Side-chain edits in a minibinder against a plant leucine-rich repeat protein

The binder covers a surface of loops and a short helical stretch in the C-terminal half of its target, a leucine-rich repeat-containing N-terminal plant-type domain-containing protein from lamiids. Leucine, isoleucine, proline and glycine mingle there with polar side chains and accessible backbone. Nothing was measured: all structures and effects described here are computed predictions.

Target sequence (possibly one domain of the protein): MHAVDSLKALSDNLVDPNNVLESWDSSLVNPCTWFHVTCNTNNNVIRIDLGNSGLSGQLVSDLGNLKHLQYLILSNNKLTGPIPTKLGGIPTLNQAFLLDNNPDPTRCA

Starting binder, 66 residues: SPPPWNVRILFSGELFRALLRLREKVKDKEAYRRRARELAKEEGEDTEEVRESLERFIEVLFAEPQ

Modelled complex:
Amino acid sequence: MHAVDSLKALSDNLVDPNNVLESWDSSLVNPCTWFHVTCNTNNNVIRIDLGNSGLSGQLVSDLGNLKHLQYLILSNNKLTGPIPTKLGGIPTLNQAFLLDNNPDPTRCA
Amino acid sequence: SPPPWNVRILFSGELFRALLRLREKVKDKEAYRRRARELAKEEGEDTEEVRESLERFIEVLFAEPQ
């Protein structure tokens, strides 16, 4: 399974009125040139940055295929529905920020 | 439309992943809540802030898909 397919599944399930996902071109071999996506030197996705983007809709379990994902930033959006339990199978995932109604999260550690 | 998420994760990534794995095993929300609280205590993450974060997280885990 390719990271492009997993992120395409995500974008298909989201409502994106601000066109934040416009650069997400599923014809590419990997998503490492997409805005809001960061890869390591082996072209594995390590970070997805979608904070403050006006996104609604629901996450998809396909995100569990991103086995190198370290950061999934979803703060200040309008996401709904269950968190996919397959995220629990990503051994590197340590920081996920989930906010419902647009308050700025604290910066204190 | 369903209400947006109202949760900020205030517990460790290890507990976060363990809670997601527990969700696959336990389908009853009240049974899950009890097990999740025990797990947080076992991991030493039993502060009032973490308990509040955990309760909101459970609401999101059990939200109906659209």

Each step edits the baseline, the best design so far, and is compared with it. Edited residues belong to the binder, and the residues they touch belong to the target.

Step 1. The edits are F16N, R17K and V60I. Phe16 grazes target Leu93, Arg17 lies against Gly88 and Pro91 and hydrogen-bonds to the Leu93 backbone, and Val60 rests on Ile83. The trio is predicted to destabilize the complex greatly and is dropped. No reliable binding mode emerges. Losing an aromatic ring or arginine's reach could matter, but the effects cannot be separated.

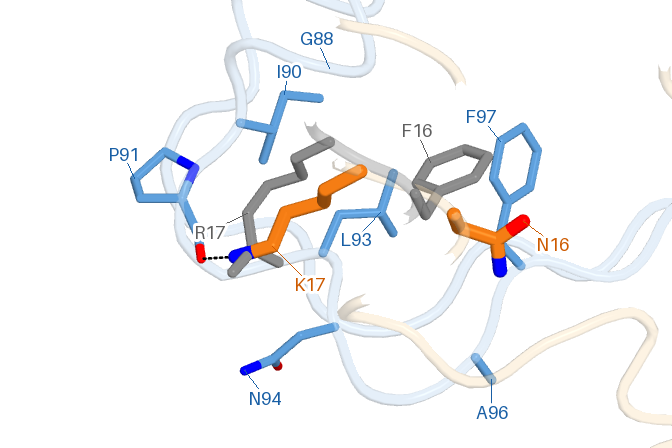
R17K and F16N near target Gly88, Pro91 and Leu93, with old side chains gray, new ones orange and target residues blue. These views use one predicted model apiece and draw its polar contacts as dashes; only those that persist from model to model count as bonds in the text.

Step 2. E24W, L61V and P65E are combined. Glu24 touches and hydrogen-bonds to target Thr85 and forms a salt bridge with Lys86; Leu61 brushes Pro82 and Ile83; Pro65 sits on Pro82. A large predicted gain makes this the baseline. Trp24 keeps the Thr85 contacts, adds a hydrogen bond to that residue's backbone and lies against Lys86 and Gly89. Val61 stays peripheral, and Glu65 still meets Pro82. The broad indole may repay the lost salt bridge, though no edit is tested alone.

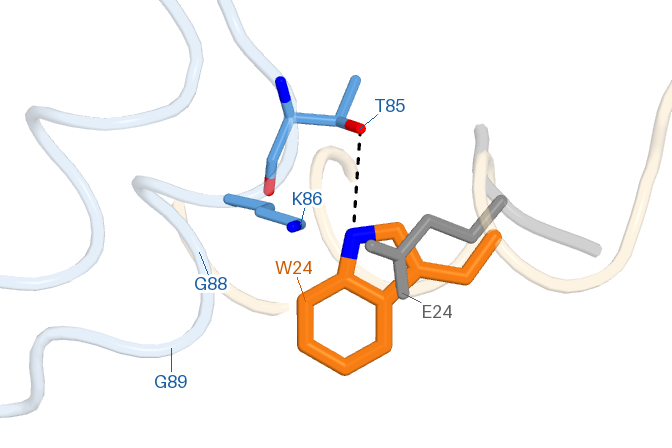
E24W beside target Thr85, Lys86 and Gly89.

Step 3. Next come I9L, F16I and Q66N. Ile9 contacts target Gln95 and Leu99, Phe16 now nestles against Ile83, Gln95 and Leu98, and Gln66 touches Gln58, hydrogen-bonding through its own backbone. The set is predicted to be very harmful and is discarded. The binder's placement becomes uncertain. These conservative edits still alter branching and length, which may spoil a close fit.

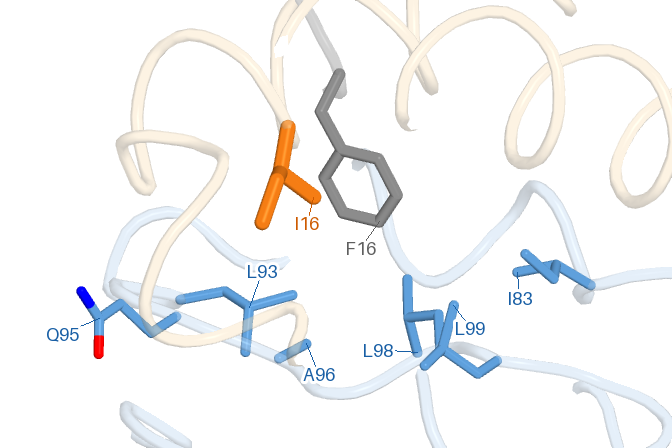
F16I among target Ile83, Gln95 and Leu98.

Step 4. F16I is joined by R17E and V60A. Phe16 lies on target Ile83, Gln95 and Leu98; Arg17 meets Pro91 and the Leu93 backbone; Val60 rests on Ile83, sharing a backbone hydrogen bond. The predicted loss is large, and the baseline stands. No dependable arrangement is found. Glutamate cannot donate a hydrogen bond to a backbone carbonyl as arginine can, which is one possible cause.

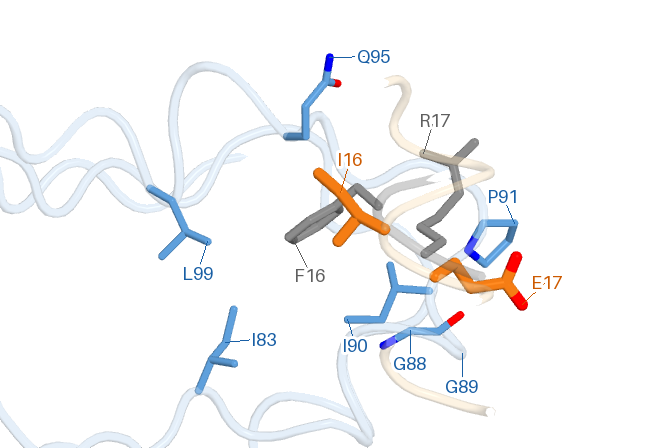
R17E and F16I, laid onto the earlier pose, near target Ile83, Pro91 and Gln95.

Step 5. The edits are N6L, S12L and W24S. Asn6 skims target Asn101, Asn102 and Pro103, Ser12 skims Gln95, and Trp24 covers Thr85, Lys86 and Gly89. Predicted to destabilize the complex severely, they are set aside. The model cannot seat the binder with confidence. Serine would cover far less than tryptophan, although either new leucine could also interfere.

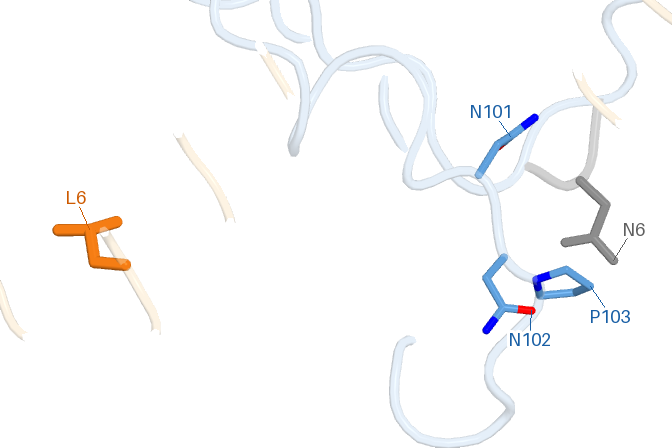
N6L, laid onto the earlier pose, by target Asn101, Asn102 and Pro103.

Step 6. P4Y replaces a loop proline in marginal contact with target Leu79 and Thr80. The edit is predicted to be helpful and enters the baseline. Tyr4 settles against Thr80, and binder Phe16 gains contact with target Leu93. The larger ring probably reaches surface that proline leaves uncovered.

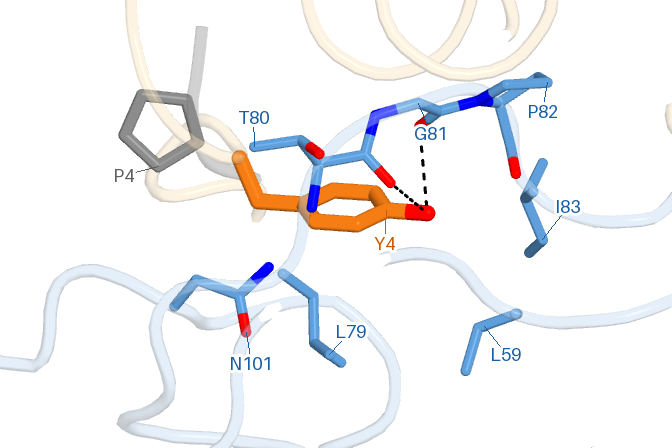
P4Y near target Leu79 and Thr80.

Step 7. Y4P and W24E restore two starting residues, alongside V60A. Tyr4 rests on target Thr80, Trp24 on Thr85 and Gly89, and Val60 on Ile83. The result is a large predicted loss, so none is kept. Pro4 meets Lys78 instead, Glu24 loses Gly89 and the bond to the Thr85 backbone, and Ala60 still holds Ile83. Binder Ile9 and Phe11 also lose contacts with target Gln95. Removing two aromatic rings plausibly loosens the interface.

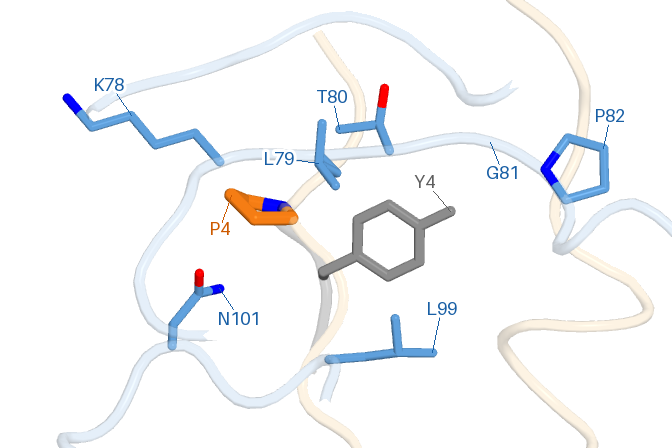
Y4P near target Lys78 and Thr80.

Step 8. V60A alone trims the valine that touches target Ile83 and shares a backbone hydrogen bond with it. The edit is predicted to be harmless but offers no clear gain, so Val60 stays. Ala60 preserves both interactions, although binder Phe16 and Leu20 lose touch with target Ile83. The backbone bond may matter more than side-chain bulk here, suggesting that the other edits drive the losses in steps 4 and 7.

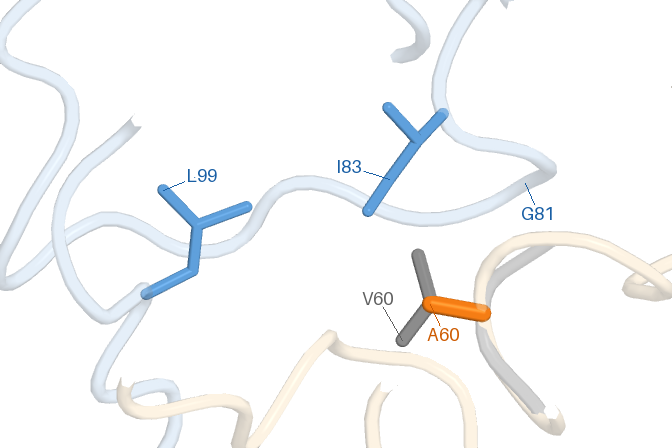
V60A beside target Ile83 and Leu99.

Step 9. R8Y replaces a loop arginine that only brushes target Asp100. It is predicted to be very harmful and is rejected. Tyr8 finds no lasting partner. Attraction between arginine and aspartate may count for more than the light contact suggests.

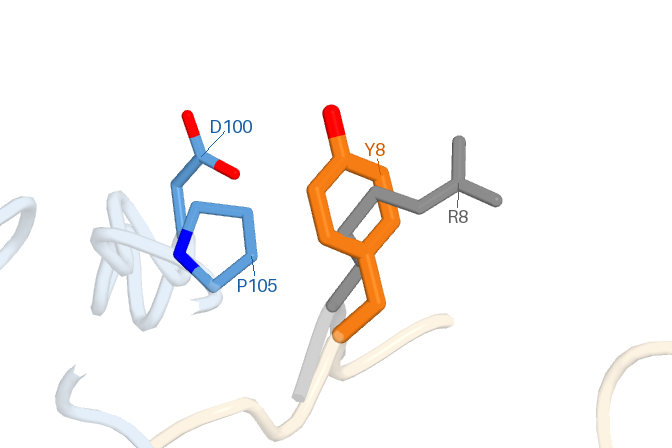
R8Y near target Asp100 and Pro105.

Step 10. R17W changes the arginine that lies on target Pro91 and hydrogen-bonds to the Leu93 backbone. This edit is predicted to destabilize the complex sharply, and Arg17 is retained. No credible binding mode remains. The site seems to need arginine's long, flexible hydrogen-bond donor, consistent with the losses that accompany lysine and glutamate.

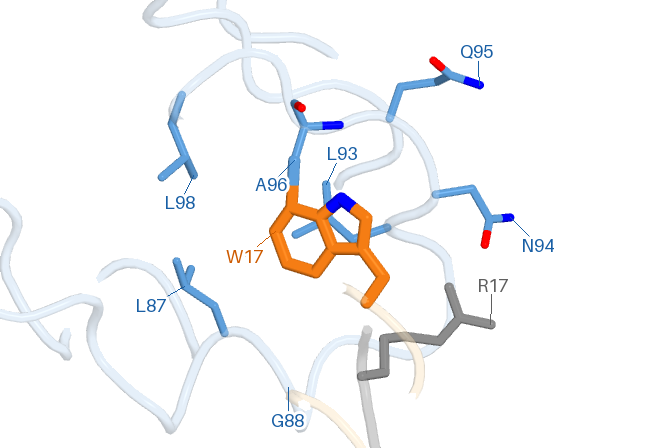
R17W near target Gly88, Leu93 and Gln95.

Step 11. R8L, I9L and F11Q alter one loop. Arg8 grazes target Asp100, Ile9 contacts Gln95 and Leu99, and the Phe11 backbone hydrogen-bonds to Gln95. A large predicted loss leaves the baseline unchanged. The binder shifts: Leu8 just reaches Ala96, Leu9 just reaches Gln95, and Gln11 has no stable contact. The backbone bond between binder Val60 and target Ile83 also disappears, so this loop may help position the whole binder.

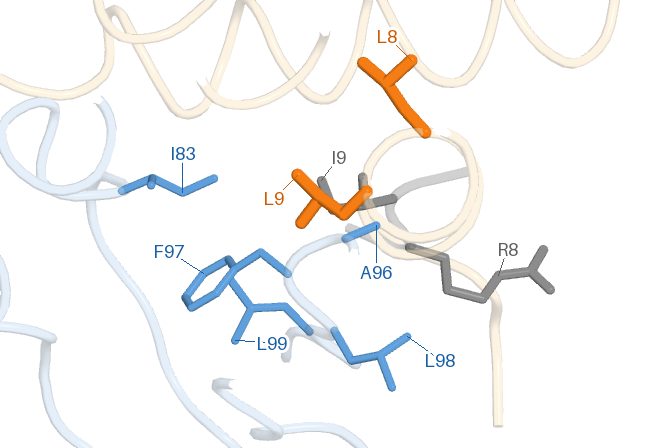
R8L and I9L near target Ala96 and Leu99, with the old binder laid onto the new pose.

Step 12. F57M replaces a ring in the third helix that rests on target Ile83 and Leu99. The predicted loss is large, and Phe57 stays. Met57 keeps only Ile83, while binder Phe16 loses target Ile83 and Leu93. A rigid ring probably supports this hydrophobic cluster better than a flexible chain.

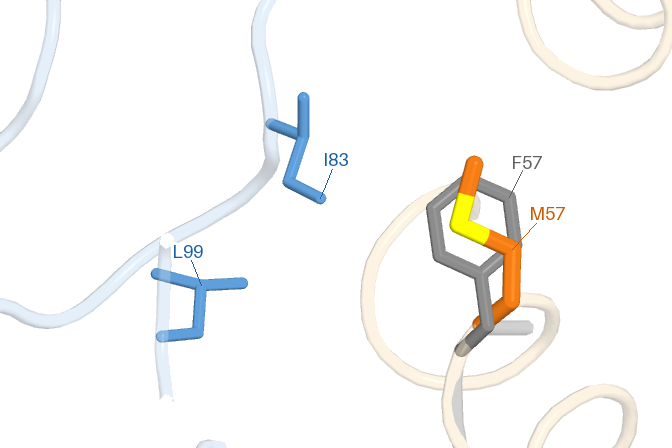
F57M beside target Ile83 and Leu99.

Step 13. F11I changes a residue whose backbone hydrogen-bonds to target Gln95. It is predicted to be highly harmful and is not adopted. Ile11 scarcely reaches Gln95, and binder Val7, Ile9 and Phe16 each lose a contact. The phenyl ring may hold the loop in shape, which would also fit step 11.

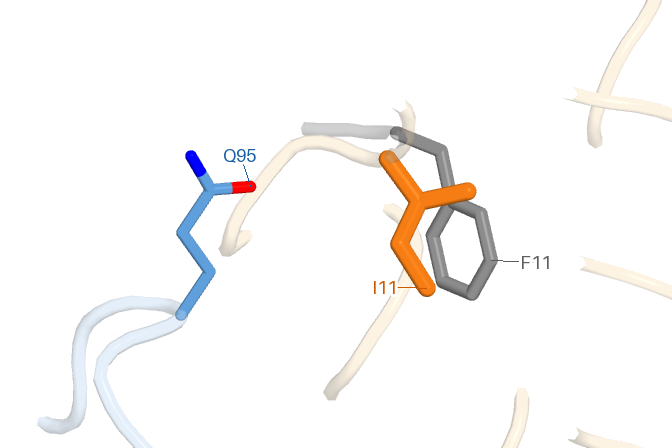
F11I beside target Gln95.

Step 14. R8W puts an indole in place of the arginine lightly touching target Asp100. The edit is predicted to destabilize the complex greatly, so Arg8 remains. The binder has no well-defined placement. Like tyrosine and leucine, tryptophan lacks the positive charge that this site appears to favor.

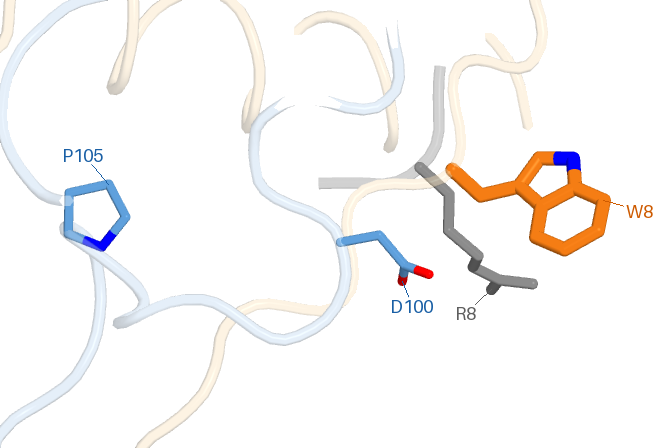
R8W near target Asp100 and Pro105.

Step 15. Y4H, R23V and F57L are made together. Tyr4 contacts target Thr80, Arg23 contacts Thr85, and Phe57 contacts Ile83 and Leu99. The combination brings a large predicted loss and is dropped. No trustworthy complex is obtained. All three side chains shrink, and step 12 makes the missing Phe57 ring a plausible contributor.

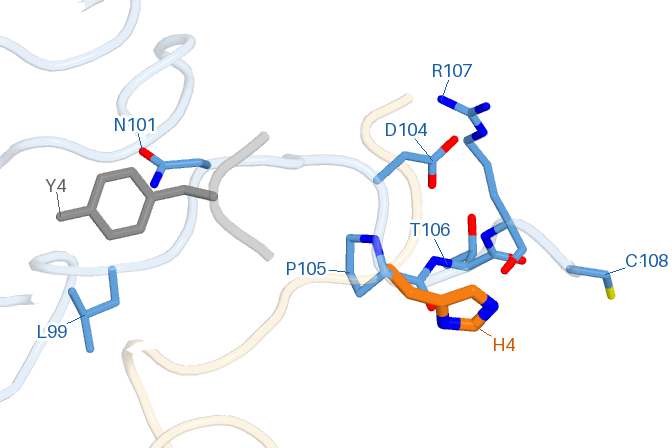
Y4H, laid onto the earlier pose, with target Leu99, Asn101 and Pro105.

Step 16. L10R changes a loop leucine with no consistent target contact. The edit is predicted to stabilize the complex and joins the baseline. Arg10 has no steady partner either. Binder Trp5 gains target Asn101 and binder Val60 gains target Leu99, while binder Phe16 loses target Leu93. The contacts do not clearly explain the gain.

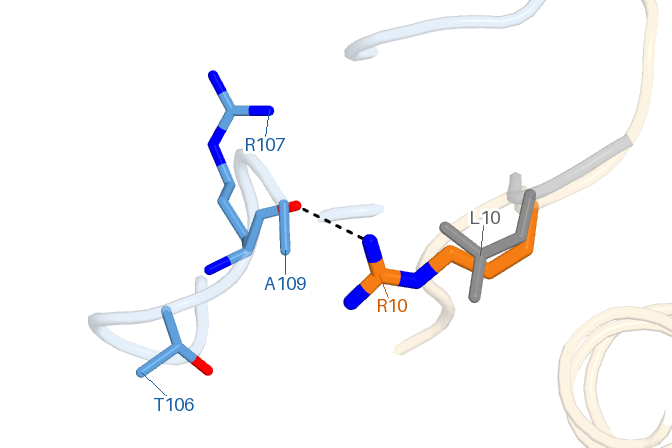
L10R with target Thr106, Arg107 and Ala109.

The best design carries P4Y, L10R, E24W, L61V and P65E. It shows a large predicted gain over the start, and its interface is modelled with confidence.

Final binder: SPPYWNVRIRFSGELFRALLRLRWKVKDKEAYRRRARELAKEEGEDTEEVRESLERFIEVVFAEEQ

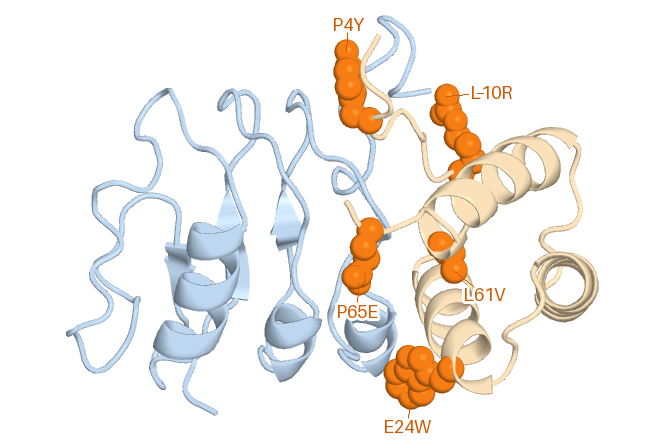
The final complex, target pale blue and binder pale orange, with side chains that differ from the start as orange spheres.

Against this target, the predictions favor binder rings Phe16 and Phe57 at the hydrophobic patch of target Ile83, Leu98 and Leu99, with the evidence most direct for Phe57. They also favor Tyr4 over target Thr80 and, less cleanly isolated, Trp24 over target Thr85 and Gly89. Binder Trp5 and Leu20 make broad contacts but are untested.

Two binder arginines suit specific partners: Arg17 reaches the target's Leu93 backbone, and Arg8 forms a salt bridge with target Asp100 in the final model. In the binder's loop, Phe11 is preferred, as is arginine over leucine at position 10, while helical position 60 accepts valine or alanine. The predictions argue against aromatics in place of Arg8 or Arg17, and against nonaromatic replacements for Phe11 or Phe57, even hydrophobic ones.